# A helical minibinder against the DUF427 domain-containing protein from Tepidicaulis

The most distinctive residue of this site is a tryptophan, the only one in the patch the binder covers. It lies in a strand, with a lysine, tyrosines and a proline-containing loop also in the patch. The target is a DUF427 domain-containing protein from Tepidicaulis, and the binder is a 68-residue helical minibinder. Nothing described here was made or tested in a laboratory; the structures and the effects on binding are all computed.

Target sequence: MATPAPISFTPYKGKVTVRHGGEVLAASTNALVLHETGLPDVFYIPRADVAMDLFTRSDRVTHCPKKGDAAHWHAAAGDTQIENAAWSYETPIAQAEPIREYFAFYPNKTEIEAE

Starting binder sequence: QVFFSSDPEFDEMAKELYRLLKRRGRRAKGSGRREAKRLLQQLREAIAMDDPEALARLYLAIKRFASR

Predicted starting complex, target first:
Amino acid sequence: MATPAPISFTPYKGKVTVRHGGEVLAASTNALVLHETGLPDVFYIPRADVAMDLFTRSDRVTHCPKKGDAAHWHAAAGDTQIENAAWSYETPIAQAEPIREYFAFYPNKTEIEAE
Amino acid sequence: QVFFSSDPEFDEMAKELYRLLKRRGRRAKGSGRREAKRLLQQLREAIAMDDPEALARLYLAIKRFASR
């Protein structure tokens, strides 16, 4: 049985801000960057830096063989709801422990800015 | 009718990325053509694995490539 390709995480030394319209969904200077051979990097934002009052748990669950099951979250932004705007690994497998409970955001539904 | 994912939302994302990459790739030459082939392979692998996180990661890379 083939093993998954390795993944790694490094601190991002700048600021990441996630928005929808004018609403700030998350802003962090403590984001982690996921690195995986053959795939672009992705930002993971610690739960403490997410505007959690705007999010409600979705019933969508997806699976990554390298990280485990991802929970999904709807975001409220003003008078709109963004369905399944973010995902998180609430019970990651060992190699994904650094991002336990961190939020990542779908870039087709949110505006992700890094400086 | 082509389905890239059993989840309709990820299916829409995968279709959008596929169309963008194919359209831009037709104009690409040299290193751009090599990059288009690499991105297409990555997209196909993400679809085959039914891996929505991989699709999200490729979204920005493919959009950036398509805008050049």

The tryptophan is W87. In the starting model, two residues on the binder's helix 3 reached it: E53, which also paired with the target's K67 and hydrogen-bonded to Y44 and Y89, and A56, which also touched Y106. Elsewhere on helix 3, R57 paired with the target's E36. At the other end of the site, the binder's D7 and E9 met R60, and E9 also met K109. This design was the first template.

## Variant 1: Q42A, E53Y, A56E

This triple replacement was predicted to be strongly damaging, and the template stayed. On helix 2, Q42 had hydrogen-bonded to the backbone of the target's G38. On helix 3, E53 had held K67, Y44, Y89 and W87, while A56 had packed against W87 and Y106. The model offered no reliable placement for the variant, so its new contacts are unknown. Losing E53's negative charge beside K67 may have contributed, but the three effects cannot be separated.

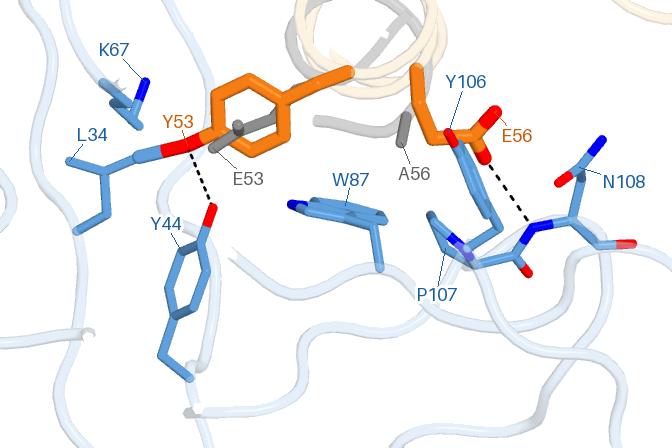
E53Y and A56E near the target's K67, W87 and Y106, with old side chains in gray, new ones in orange and target residues in blue. The close-ups each come from a single predicted structure, whose polar contacts are dashed; some don't hold up in repeat predictions, and the text doesn't count them.

## Variant 2: D7G, M49Y, A56N

Predicted affinity was much lower with these three replacements, and the template was kept. D7, in the loop before helix 1, had formed a salt bridge with the target's R60; glycine has no side chain to do so. M49 on helix 2 had made no steady contact. A56 had been a small, nonpolar neighbor of W87 and Y106, where asparagine is larger and polar. Either the lost charge or the altered helix 3 contact could be responsible, and the variant's pose was too uncertain to tell.

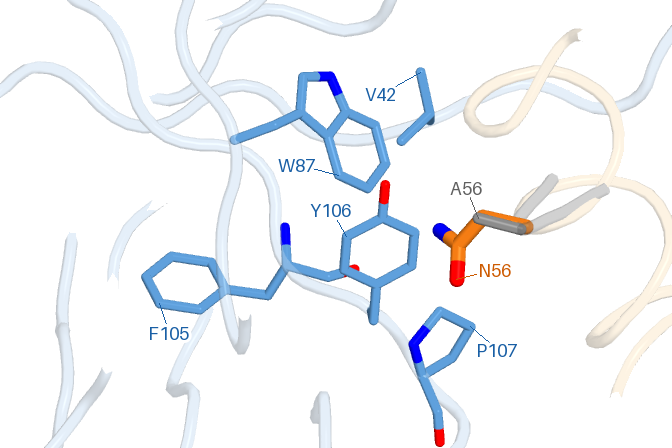
A56N near the target's W87 and Y106, with the variant laid onto the earlier design's pose.

## Variant 3: F10Y, Q42R

This pair was predicted to be neutral, so the template did not change. On helix 1, F10 had only grazed the target's R60, whereas Y10 hydrogen-bonded to and packed against both R60 and Y106. On helix 2, R42 kept the hydrogen bond from its side chain to the backbone of G38 and added packing there. The contacts looked richer, yet the modelled interaction got no stronger, and they do not explain why.

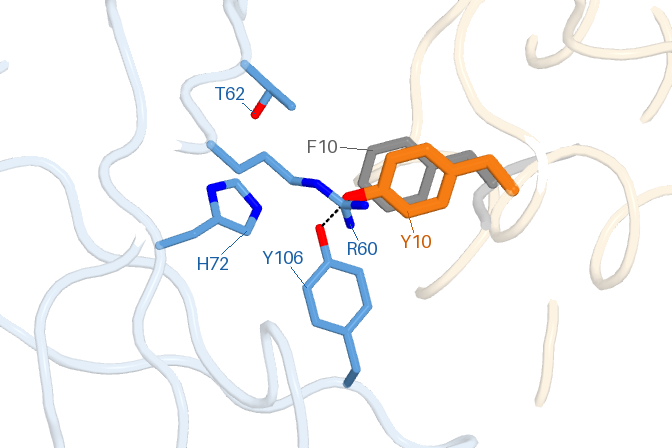
F10Y near the target's R60 and Y106.

## Variant 4: E9L, A54I

The modelled interaction got weaker with this pair, and the template stood. E9 on helix 1 had formed salt bridges with the target's R60 and K109. Leucine is uncharged and cannot replace them, which is a plausible reason for the loss. A54 on helix 3 had packed against L39, and isoleucine is a larger nonpolar group at that point. No dependable pose emerged, so the share of each replacement is unresolved.

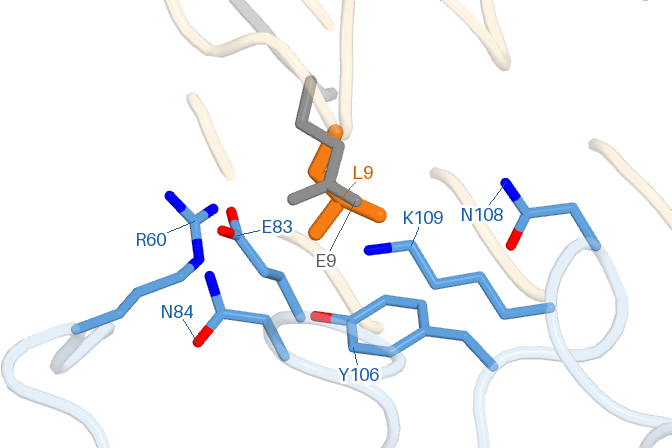
E9L near the target's R60, N84 and K109.

## Variant 5: F10L, A56G

Together these replacements were predicted to be very harmful, and the template was retained. F10 had made only slight contact with the target's R60. A56 had rested against W87 and Y106, and glycine removes the methyl group that alanine offers those aromatic rings. That makes A56G a reasonable suspect, though not an isolated one, since the new contacts could not be modelled with confidence.

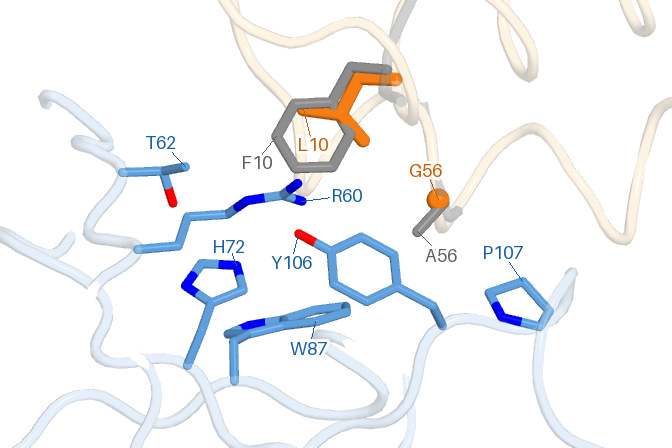
F10L and A56G near the target's R60, W87 and Y106.

## Variant 6: E9L, E53A

Predicted affinity was lower for this pair, and the template remained in place. Both replacements removed a negative charge from the binder: E9 had paired with the target's R60 and K109, and E53 with K67. E53 had also hydrogen-bonded to Y44 and Y89 and packed against W87, and alanine is too short and nonpolar to do the same work. Lost charge pairing probably explains the decline, but the pose was unreliable and the two positions were not tested apart.

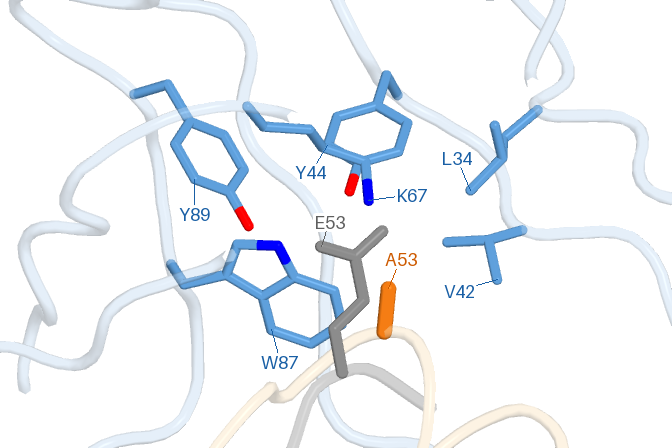
E53A near the target's Y44, K67, W87 and Y89.

## Variant 7: F4Y, M49K, L60V

This combination was predicted to be deleterious, leaving the template as it was. F4, in the N-terminal loop, and M49, on helix 2, had made no steady contact with the target. L60 on helix 3 had packed against P107, and valine is a smaller nonpolar side chain there. The known contacts do not show which replacement did the harm, and the variant had no trustworthy pose to consult.

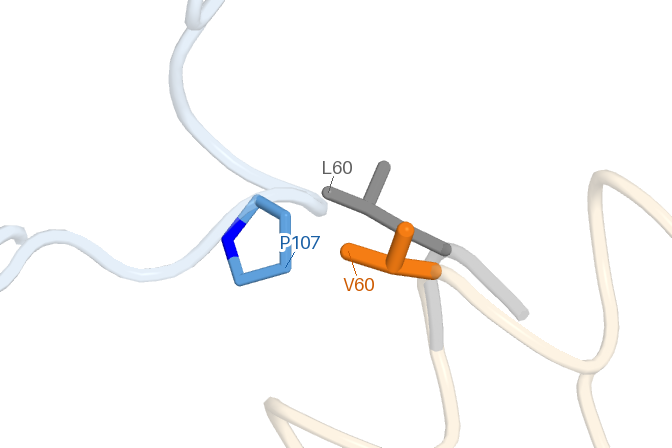
L60V near the target's P107.

## Variant 8: F10W, L60E

The pair was predicted to be harmful, and the template carried on. F10 had barely met the target's R60; tryptophan is a bulkier aromatic group. L60 had given P107 a nonpolar partner, and glutamate puts a charge in its place. That mismatch in polarity may have mattered, but the larger residue at position 10 is an equally open possibility without a settled pose.

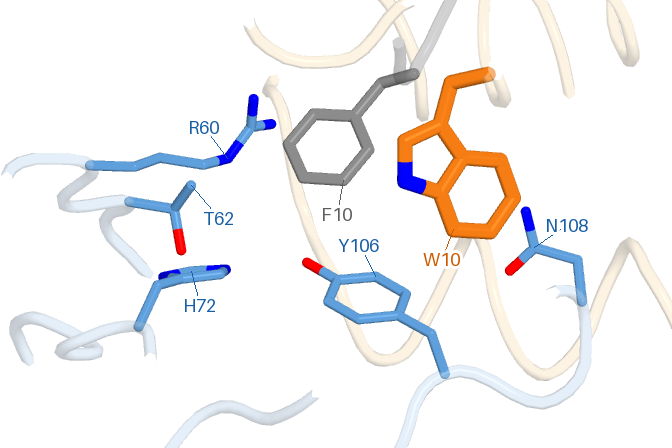
F10W near the target's R60, T62 and Y106.

## Variant 9: P52I, E53D, L58M

With all three replacements on helix 3, the modelled interaction got weaker, so the template was not replaced. P52 had packed against the target's T62, and L58 against L39 and P40. E53 had linked K67, Y44, Y89 and W87. Aspartate keeps the negative charge but is one carbon shorter, so it may not have served all those partners. That is only a suggestion, because isoleucine and methionine changed the same helix and the new contacts were not resolved.

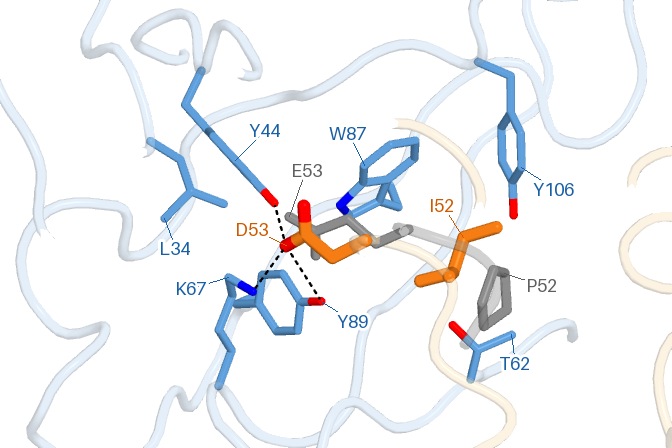
P52I and E53D near the target's Y44, T62, K67 and W87.

## Variant 10: D7V, E53R

These two replacements were predicted to be severely damaging, and the template was unchanged. D7 had paired with the target's R60, and valine has no charge to offer. E53 had paired with K67, so arginine set a positive charge where the target already has one. Repulsion at K67 would fit the large drop, although the loss at D7 came with it and no firm pose was available.

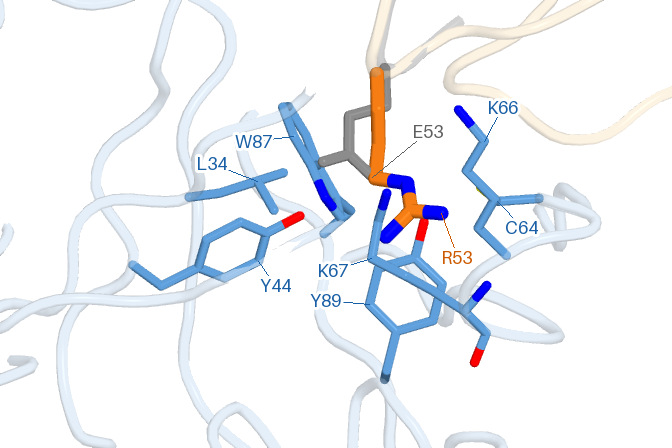
E53R near the target's K66, K67 and W87, with the variant laid onto the earlier design's pose.

## Variant 11: M49I, A54R

This pair was predicted to be advantageous, and the design became the new template. I49, like M49 before it, had no steady contact with the target. On helix 3, A54 had packed against L39; R54 kept that packing and added a salt bridge with E36, despite lying near the positively charged K66. The new pairing of opposite charges is the likeliest source of the gain, though M49I was not tested separately.

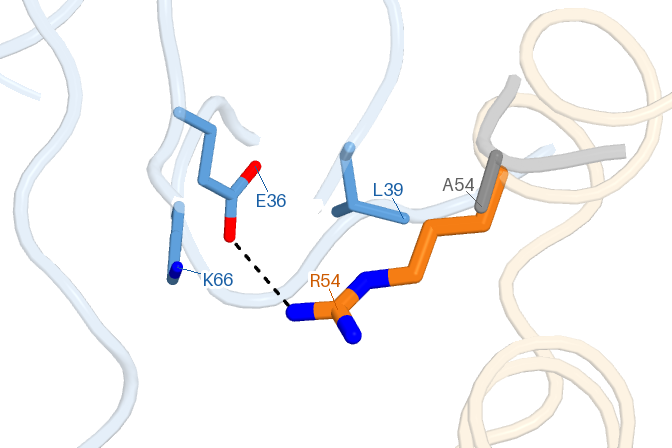
A54R near the target's E36, L39 and K66.

## Variant 12: E9M

Predicted affinity was much lower after this single replacement, so the template from variant 11 stayed. E9 had held the target's R60 and K109 through salt bridges. Methionine is also a long side chain but has no charge, which suggests that length alone does not suffice beside two basic residues. The variant's own contacts could not be placed reliably.

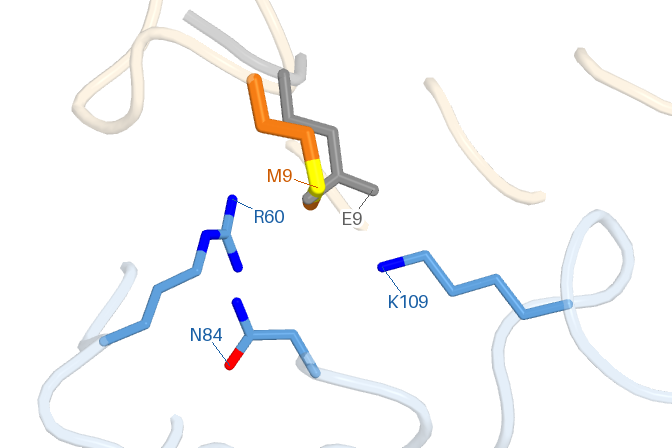
E9M near the target's R60, N84 and K109.

## Variant 13: P52A

This lone replacement was predicted to be beneficial, and the template was updated to include it. At the start of helix 3, A52 still packed against the target's T62. Elsewhere, E9 gained a hydrogen bond and packing with N84 but came near the like-charged E83, while F10 lost its packing against R60, T62 and Y106. These mixed changes do not clearly account for the gain; they show only that the smaller alanine could keep the T62 contact.

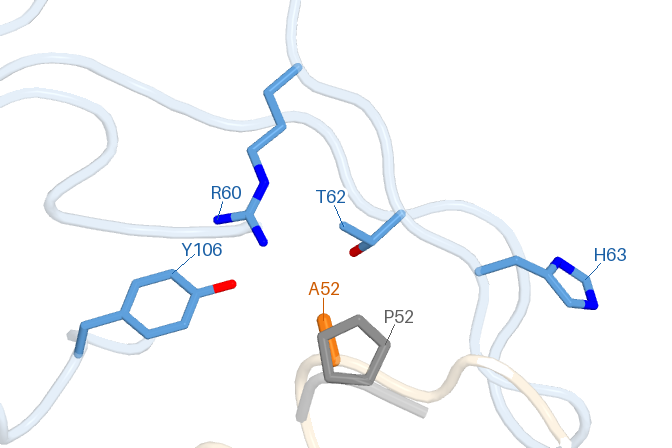
P52A near the target's T62 and H63.

## Variant 14: D50G, R57Q, L60V

The modelled interaction got stronger with this trio, which became the template. D50, in the loop before helix 3, had barely met the target's H63, and G50 did no more. R57 had paired with E36 but sat near the like-charged K67; Q57 held E36 by a hydrogen bond, kept its side-chain bond to the backbone of P40, and still packed against L39 and V42. V60 kept P107 and added P40. Relief from the positive charge near K67 may have helped, but the three replacements share the credit.

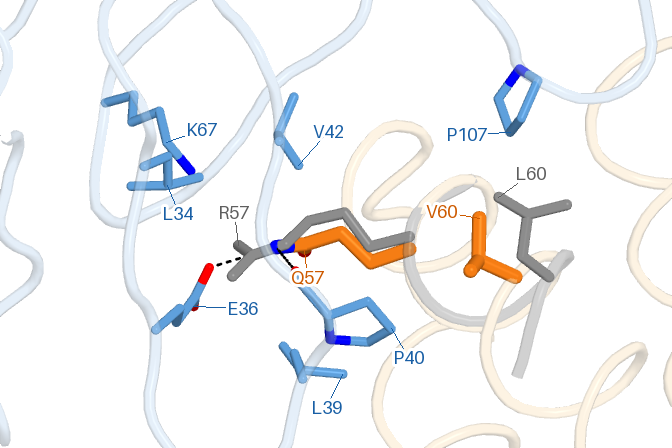
R57Q and L60V near the target's E36, P40, K67 and P107.

## Variant 15: E9I, E53M

Both replacements together were predicted to be highly deleterious, and the template was kept. E9 had paired with the target's R60 and K109 and also touched N84; E53 had served K67, Y44, Y89 and W87. Isoleucine and methionine are both uncharged, so the likely cost was lost pairing with the target's basic residues. With no credible pose, the damage cannot be divided between the two sites.

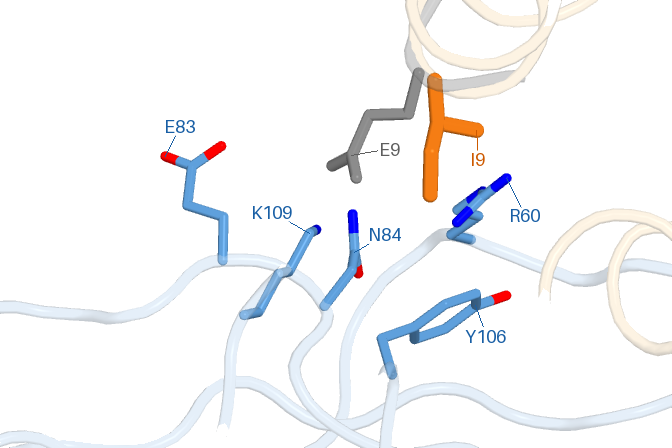
E9I near the target's R60, N84 and K109, with the variant laid onto the earlier design's pose.

## Variant 16: Q57Y

This replacement, made alone, was predicted to be extremely harmful, and the template did not move. Q57 had hydrogen-bonded to the target's E36 and to the backbone of P40, while packing against L39 and V42. Tyrosine is a bulky aromatic group, and its size may not suit a place that had accepted slender, polar arginine and glutamine. The model could not settle on a pose to confirm this.

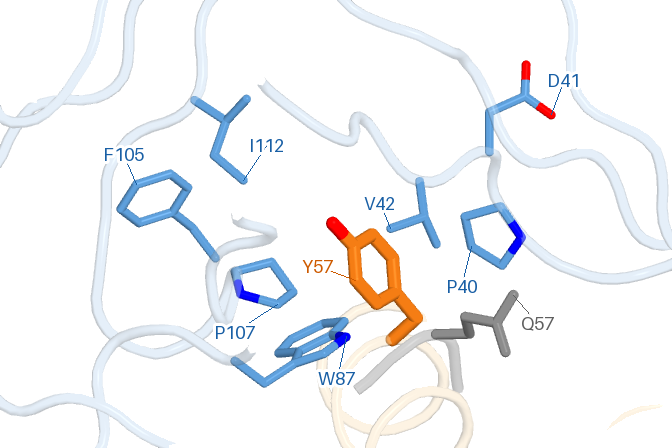
Q57Y near the target's P40, V42, W87 and P107.

## Variant 17: E9Q

Predicted affinity fell sharply with this one replacement, and the template remained. Q9 is nearly the same size as E9 and still hydrogen-bonded to the target's N84 and K109, with packing against N84. What disappeared were the salt bridges with R60 and K109. The comparison points to the negative charge, more than size or hydrogen bonding, as the feature that mattered.

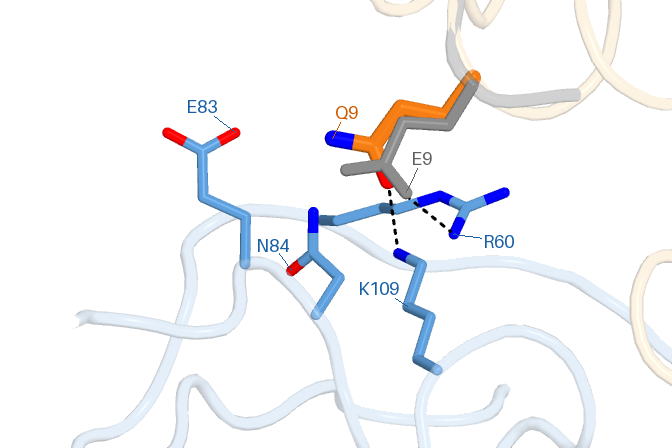
E9Q near the target's R60, E83, N84 and K109.

## Variant 18: F10L, Q41R

The pair was predicted to be helpful, and it became the template. On helix 1, L10 packed against the target's R60, which F10 had barely met. R41 on helix 2 made no steady contact. Nearby, the binder's R38 gained a side-chain hydrogen bond to the backbone of the target's G38, and Q42 began packing against L39. E9 lost its contacts with N84 but was no longer close to E83, while its salt bridges remained. The improvement may reflect these combined shifts; neither replacement was isolated.

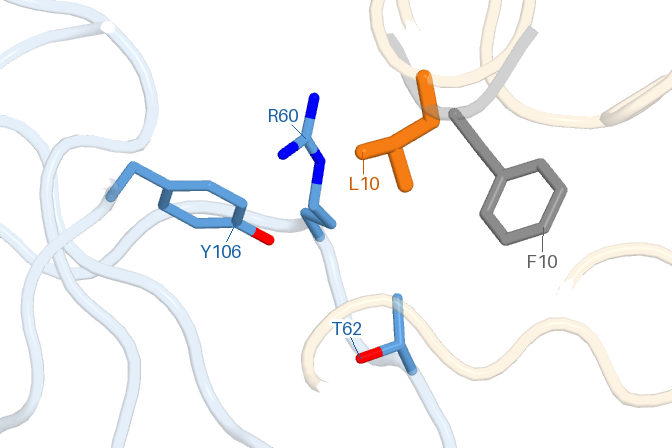
F10L near the target's R60, T62 and Y106.

## Variant 19: M13L

This single replacement was predicted to be tolerated, with no real change, so the template stayed. M13 on helix 1 had only brushed the target's N108, and L13 did the same. Swapping one nonpolar side chain for another of similar size at so light a contact plausibly left little to gain or lose.

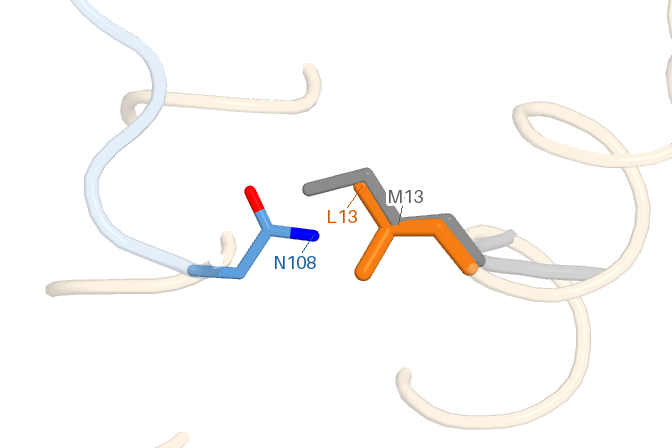
M13L near the target's N108.

## The final design

The overall best was the design from variant 18, with a predicted affinity far higher than that of the starting binder.

Final binder sequence: QVFFSSDPELDEMAKELYRLLKRRGRRAKGSGRREAKRLLRQLREAIAIGDAERLAQLYVAIKRFASR

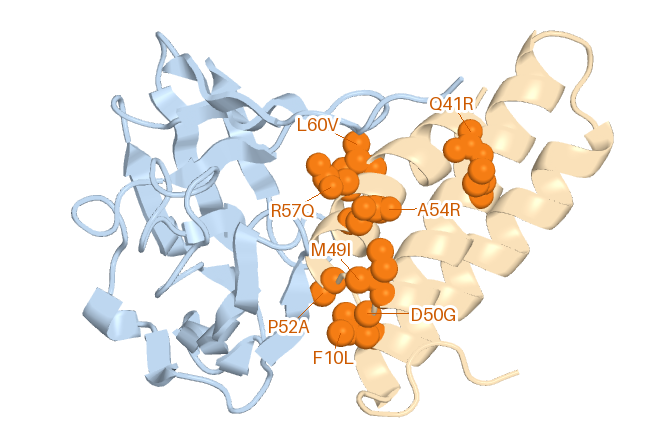
The whole final complex, with the target in pale blue, the binder in pale orange and the side chains that differ from the start as orange spheres.

## What this target wants from a binder

The predictions favor a negative charge at binder position 9, facing the target's R60 and K109. This is the best-supported lesson: methionine and glutamine each failed there alone, and leucine and isoleucine failed in company. D7 also pairs with R60, and both variants that removed its charge did badly, though never in isolation.

Position 53 appears to need glutamate for K67, Y44, Y89 and W87. Every replacement tried there accompanied a decline, including aspartate, but always alongside other changes. Next to it, alanine at 56 suits W87 and Y106; larger polar residues and glycine all appeared in failed combinations.

At position 57, the predictions favor a slender polar side chain that can reach E36 and the backbone of P40, and they warn against tyrosine. Arginine at 54 is promising near E36 and L39, but in the final model it kept only the L39 packing. Alanine at 52 is favored over proline. At 60, a nonpolar residue fits P40 and P107; valine appeared in both a better and a worse combination, so its own effect is uncertain.

Position 10 tolerates some variety: leucine belongs to the best design, yet it also appeared in a failed pair. Position 13 accepts methionine or leucine. Above all, the predictions advise against removing acidic groups that face the target's basic residues, and against placing a positive charge beside K67.